Client: The target is the UPF0235 protein C0606_10300 from Alphaproteobacteria. Where does my nanobody sit on it?

Consultant: In the model, mainly along the C-terminal helix, reaching nearby loops and residues near the N-terminus.

Client: Here is the target: MPFDDAVTIAADHMLVRVRLTPKANRDDIDGVQEGADGMSSVTARVRAVPEKGAANAALQKMLAKTLRVGKTDVTVVSGTTARLKVVRIDGDGPALAVALKARVEDT

And the starting nanobody: EVQLVESGGGLVQPGGSLTLSCAASGFTFSKYISAWYRQAPGKKRELVAGILTSGSALYMDSVKGRFTISRDNAKNSVYLQMNSLRAEDTAVYYCATVKSSDLRAPSLFGPGALWGQGTLVTVSS

Structure prediction before any mutation:
């Protein structure tokens, strides 16, 4: 149940804990990893540099494309300068969670 | 003919258990994502649990630890084991399924999904 621990599901949104690797050789959503603190995160990578905002914008764009929501529906709400982030995704939270889980487990 | 048929609903005491079944016909269930939804009187239909083609499951917090979703591809069926039932679990329970290729939320179980007719679960002392 690592994925379930990485998300918080509401009727009109989902919160996702993401561990982001910037300056990677591709943009991708890699899977789910449990950290040393016992907290799970969706692991992702982006080509964008870790400059203020660039890696976050790339992550938001990738998640919006993956889940077929608008760019403005995806917001980094915590951890803007850290590798560990919380991302809010507006929409049907349960449907978004099932879709993201399928994406990360079928890679 | 493509259909989903739920069964196993009934009247049960608080703390009791029920197993719901959802049998599919007319298609290959193994390529589908399935879920149980419920609708209590006066409330919107809500997701209870989902199961991927791999058998990996996801649960809403209200049922986590009490309910178990499973699938048996050989029997073309999906199940919901409900334990430690509470009055607030009273609802009509619906089986829903959609092709995994349609995993492009936010409307995962919208117009393209197949739905059963529902089975009533009543939890009352």
């Amino acid at each position: 149940m690592p994925f379930d621990d990485a998300v918080t599901i509401a009727a009109d949104h989902m919160l996702v804990r993401v561990r982001l690797t910037p300056k990677a050789n591709r943009d991708d959503i890699d899977g789910v990893q449990e950290g040393a603190d016992g907290m799970s995160s969706v692991t992702a990578r982006v080509r964008a540099v870790p400059e203020k905002g660039a890696a976050n914008a790339a992550l938001q764009k990738m998640l919006a494309k993956t889940l077929r929501v608008g760019k403005t529906d995806v917001t980094v709400v915590s951890g803007t300068t850290a590798r560990l982030k919380v991302v809010r995704i507006d929409g049907d939270g349960p449907a978004l969670a099932v879709a993201l889980k399928a994406r990360v487990e079928d890679t | 003919e493509v259909q989903l048929v739920e069964s196993g609903g009934g009247l049960v005491q608080p703390g009791g258990s029920l197993t719901l079944s959802c049998a599919a016909s007319g298609f290959t269930f193994s390529k589908y994502i399935s879920a149980w939804y419920r609708q209590a009187p006066g409330k919107k239909r809500e997701l209870v649990a989902g199961i991927l083609t791999s058998g990996s499951a996801l649960y809403m917090d209200s049922v986590k630890g009490r309910f178990t979703i499973s699938r048996d591809n050989a029997k073309n069926s999906v199940y919901l084991q409900m334990n430690s039932l509470r009055a607030e679990d009273t609802a009509v329970y619906y089986c829903a399924t959609v092709k995994s290729s349609d995993l492009r939320a936010p409307s995962l179980f919208g117009p393209g999904a197949l739905w059963g007719q529902g089975t009533l679960v009543t939890v009352s002392s």

Consultant: Numbering runs sequentially along each chain, with no antibody scheme. The structures, and every verdict on binding, are computed rather than measured. Each round mutates the reference, the best nanobody so far.

Client: In your view, is I33F a gain or a loss for binding?

Consultant: A predicted loss. I33 in CDR1 only grazes target V98 and A102, and the variant has no reliable pose. The ring may be too bulky beside the helix.

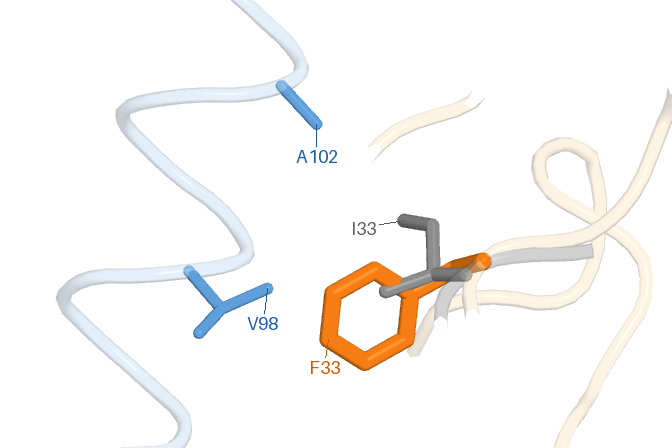
I33F near target V98 and A102, with the old side chain gray, the new one orange and target residues blue. In every panel, a dashed line is a polar contact in that particular model; the text follows the consensus of the predictions, so the two can differ.

Client: Claim: L103F with P106L binds better than the reference. Agree or disagree?

Consultant: Disagree; it is predicted to bind worse. In CDR3, L103 rests against target A102, while P106 skims target L67 and R68. The variant cannot be placed confidently, and neither mutation can be singled out.

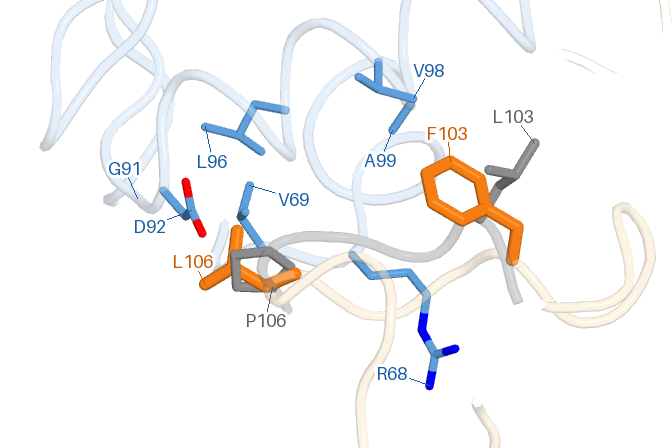
L103F and P106L, with target residues including R68, L96 and V98.

Client: Would S56G, R104K and A105G together mature affinity?

Consultant: No, they erode predicted affinity. S56 hydrogen-bonds to target E105, R104 lies against the like-charged target R68, and A105 contacts target L96. No clear pose emerges; the glycines may sacrifice contacts and loosen the loops.

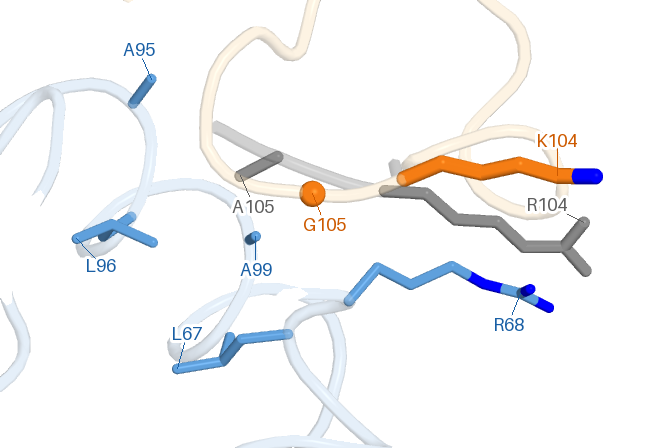
R104K and A105G near target L67, R68 and L96.

Client: Does A105L with L108F show enhanced affinity?

Consultant: No, diminished in the prediction. These CDR3 residues meet target L96 and V98 respectively. Larger replacements may not fit, though the variant's placement is too uncertain to tell.

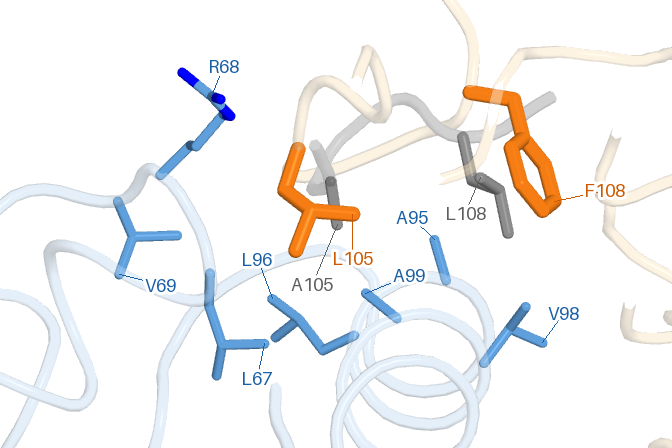
A105L and L108F, with target residues including L96 and V98.

Client: Do S56T, A57F and L103F improve affinity?

Consultant: No, computed affinity drops, with no dependable pose. The mutations may disturb CDR2's hydrogen bonds, from S56 to target E105 and from A57's backbone to target K101, or L103's contact with target A102.

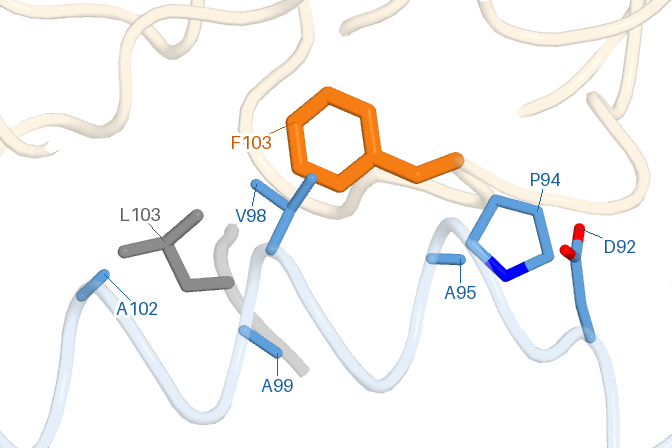
L103F overlaid on the earlier design's pose, near target V98, A99 and A102.

Client: Do L52T, T53N and S107R give the target a stronger partner?

Consultant: Yes, a stronger one by prediction, and it becomes the reference. T52 keeps leucine's contacts with target K101, A102 and E105, and adds a hydrogen bond to E105, a natural partner for its hydroxyl. N53 now brushes target A102; position 107 makes no lasting contact either way.

Elsewhere, binder Y37 and S54 gain hydrogen bonds to target D92 and E105 respectively, while L103 leaves target A102 and L108 leaves target V98. T52 plausibly helps, but this round doesn't isolate it.

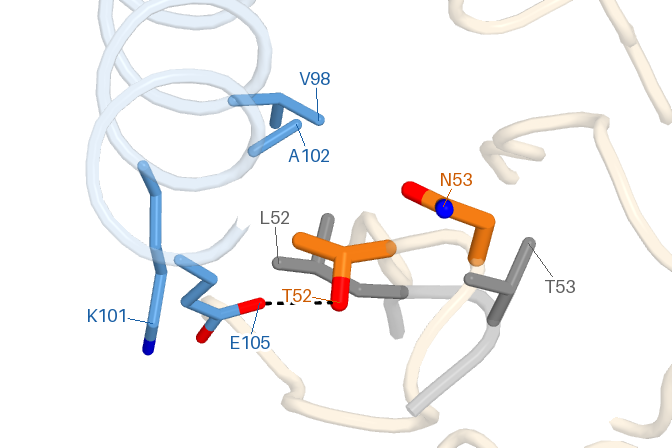
L52T and T53N beside target V98, K101, A102 and E105.

Client: Is S54D a gain or a loss?

Consultant: Seemingly a large loss: the model finds no convincing pose. S54 hydrogen-bonds to target E105, so aspartate probably sets one negative charge against another.

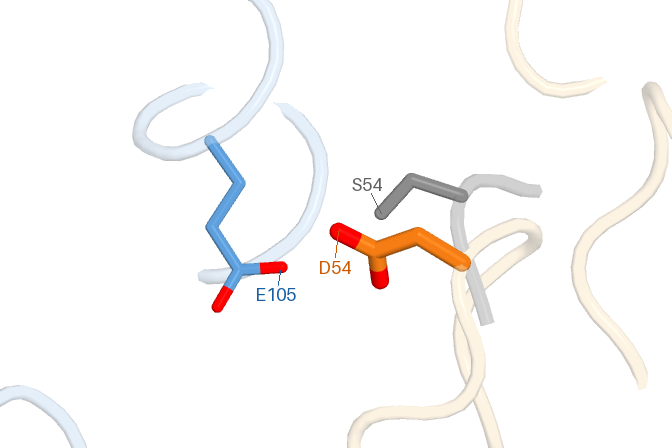
S54D beside target E105.

Client: Claim: S54R makes a better binder. Agree or disagree?

Consultant: Agree, it is predicted to bind better and is carried forward. Replacing serine's bond, arginine lies along target E105, hydrogen-bonds to its backbone and forms a salt bridge with target D106. A long, positive side chain appears to suit this acidic helix end. Binder D102 and L108 also pick up target R68, while L58 loses target F3.

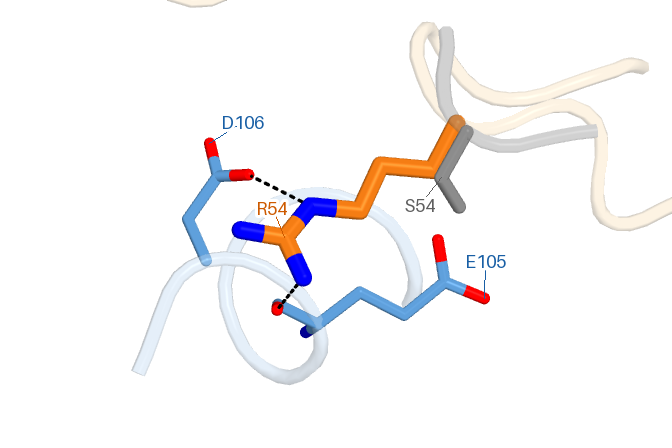
S54R beside target E105 and D106.

Client: Would R54M with F109R count as affinity-maturing?

Consultant: No, it sharply erodes predicted affinity, leaving no trustworthy pose. Methionine cannot keep the salt bridge to target D106, and arginine puts charge where F109 covers the nonpolar target A95. Either could be responsible.

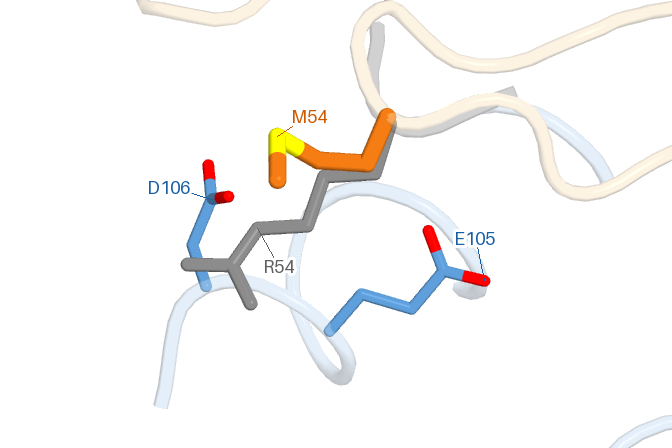
R54M overlaid on the earlier design's pose, beside target E105 and D106.

Client: Does T52L with R54S enhance affinity over the reference?

Consultant: No, modelled affinity is diminished. L52 still meets target K101 and A102 but loses E105; S54 hardly reaches that glutamate and makes no salt bridge. Binder I33 and Y37 also lose contacts, and new ones at L58 and A105 apparently don't compensate.

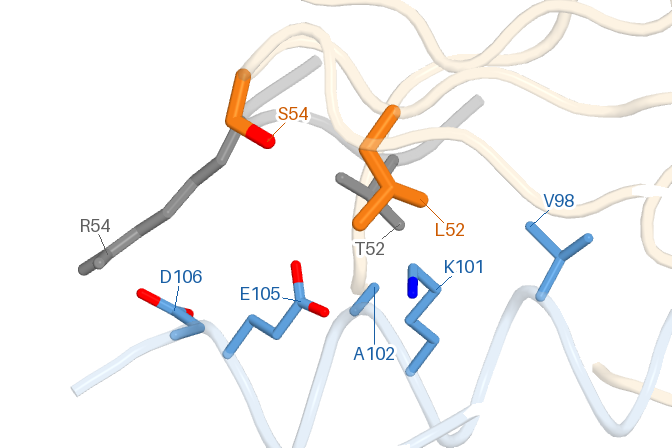
T52L and R54S near target K101, A102, E105 and D106.

Client: Does I51L with K99R improve affinity?

Consultant: Yes, predicted affinity improves, and both join the reference. Position 51 only grazes target V98 before and after, position 99 gives up a faint contact with target R68, and binder L108 also leaves R68. These contacts don't explain the gain.

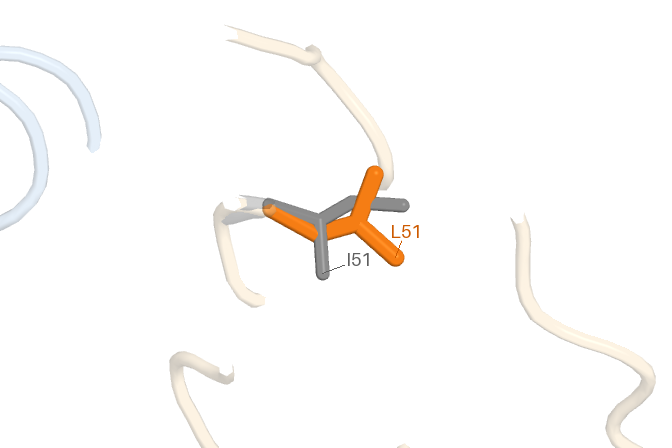
I51L, with no target residue close enough to draw.

Client: Does I33W give the target a stronger partner?

Consultant: No, a far weaker one is expected. I33 by now nestles against target V98, A99 and A102. Tryptophan yields no credible pose and, like phenylalanine, probably needs more room than the helix allows.

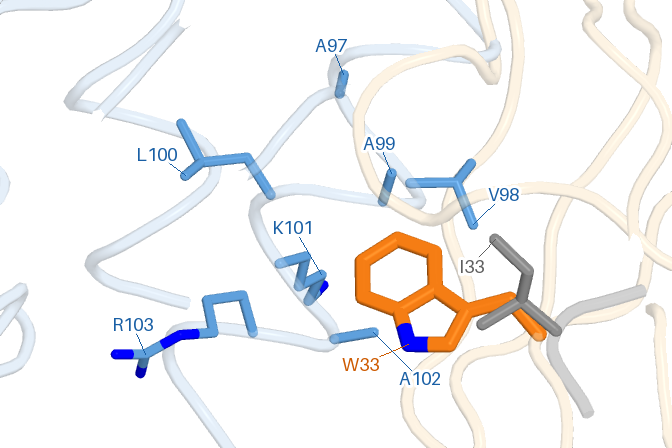
I33W overlaid on the earlier design's pose, with target residues including V98, A99 and A102.

Client: Is T52L alone a gain or a loss?

Consultant: A large predicted loss, with no settled pose. Leucine lacks the hydroxyl to hydrogen-bond with target E105. This isolates position 52 and suggests that threonine's small, polar side chain matters.

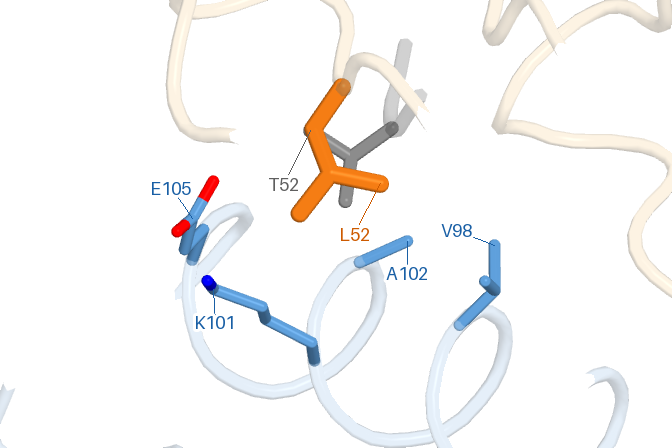
T52L beside target V98, K101, A102 and E105.

Client: Claim: S56Y beats the reference. Agree or disagree?

Consultant: Disagree; it binds far worse in the model, which cannot place it reliably. S56 tucks against target K101 and hydrogen-bonds to target E105. Tyrosine keeps a hydroxyl, but its ring likely carries it too far out.

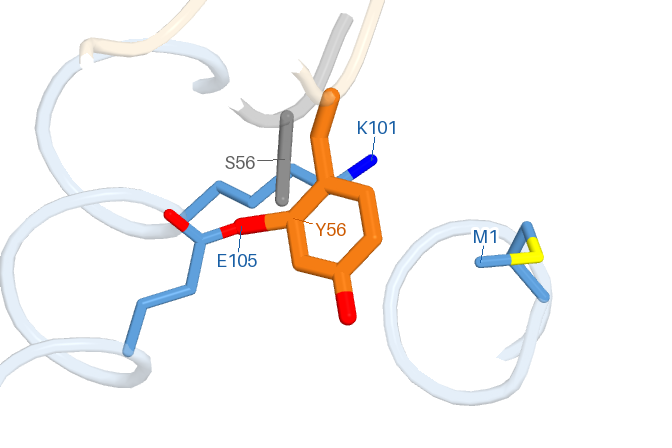
S56Y near target M1, K101 and E105.

Client: Would L58I mature affinity?

Consultant: No, it erodes computed affinity. I58 retains target I9, A97 and V98 and adds K101, but binder I33 loses target V98 and binder M60 loses target I9. Branching nearer the backbone may shift the neighbouring packing.

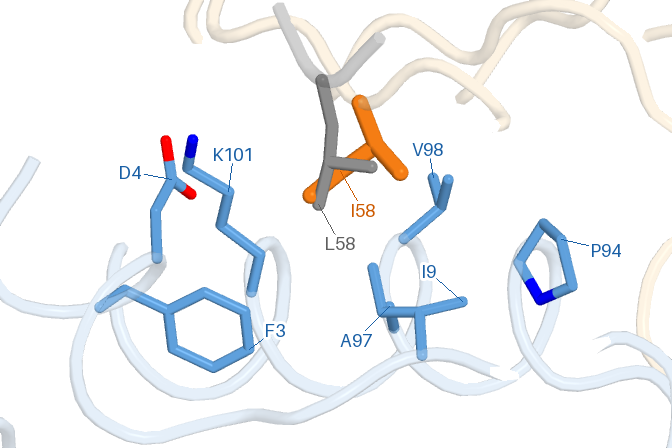
L58I, with target residues including I9, A97, V98 and K101.

Client: Do L51V, L58A and L108V enhance affinity?

Consultant: No, predicted affinity is greatly diminished, and the pose is unresolved. L51 only skims target V98, but L58 covers target I9, A97 and V98, and L108 covers target A95, L96 and A99. Shortening them together probably strips away hydrophobic packing.

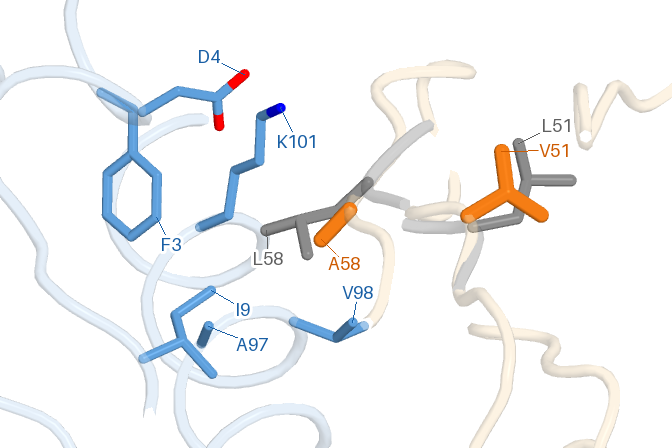
L58A and L51V, with target residues including I9, A97 and V98.

Client: Which design comes out best overall?

Consultant: The one carrying I51L, L52T, T53N, S54R, K99R and S107R. It is predicted to bind far better than the start, with moderate confidence in its interface.

Its sequence is: EVQLVESGGGLVQPGGSLTLSCAASGFTFSKYISAWYRQAPGKKRELVAGLTNRGSALYMDSVKGRFTISRDNAKNSVYLQMNSLRAEDTAVYYCATVRSSDLRAPRLFGPGALWGQGTLVTVSS

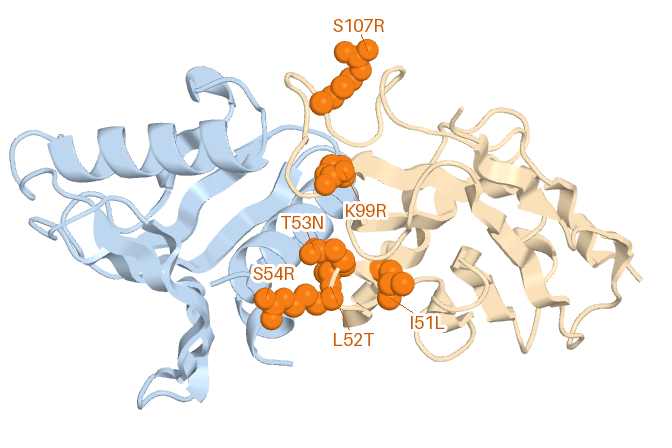
The final complex, with the target pale blue, the binder pale orange and side chains that differ from the start as orange spheres.

Client: So what does this target want from a binder?

Consultant: The predictions favor polar CDR2 residues at the helix's acidic end: small hydroxyl side chains, T52 and S56, for target E105, and positive R54 for target D106. Further hydrogen bonds link binder Y37 to target D92, and the backbones of binder A57 and L103 to target K101 and R68.

Against target I9 and the nonpolar stretch from P94 to A99, they favor closely fitting hydrophobic side chains: binder I33, L58 and L108, supported by L47, M60 and F109. They argue against aromatic rings at 33 or 56, leucine at 52, negative charge at 54, isoleucine at 58, and trimming the leucines at 51, 58 and 108 together.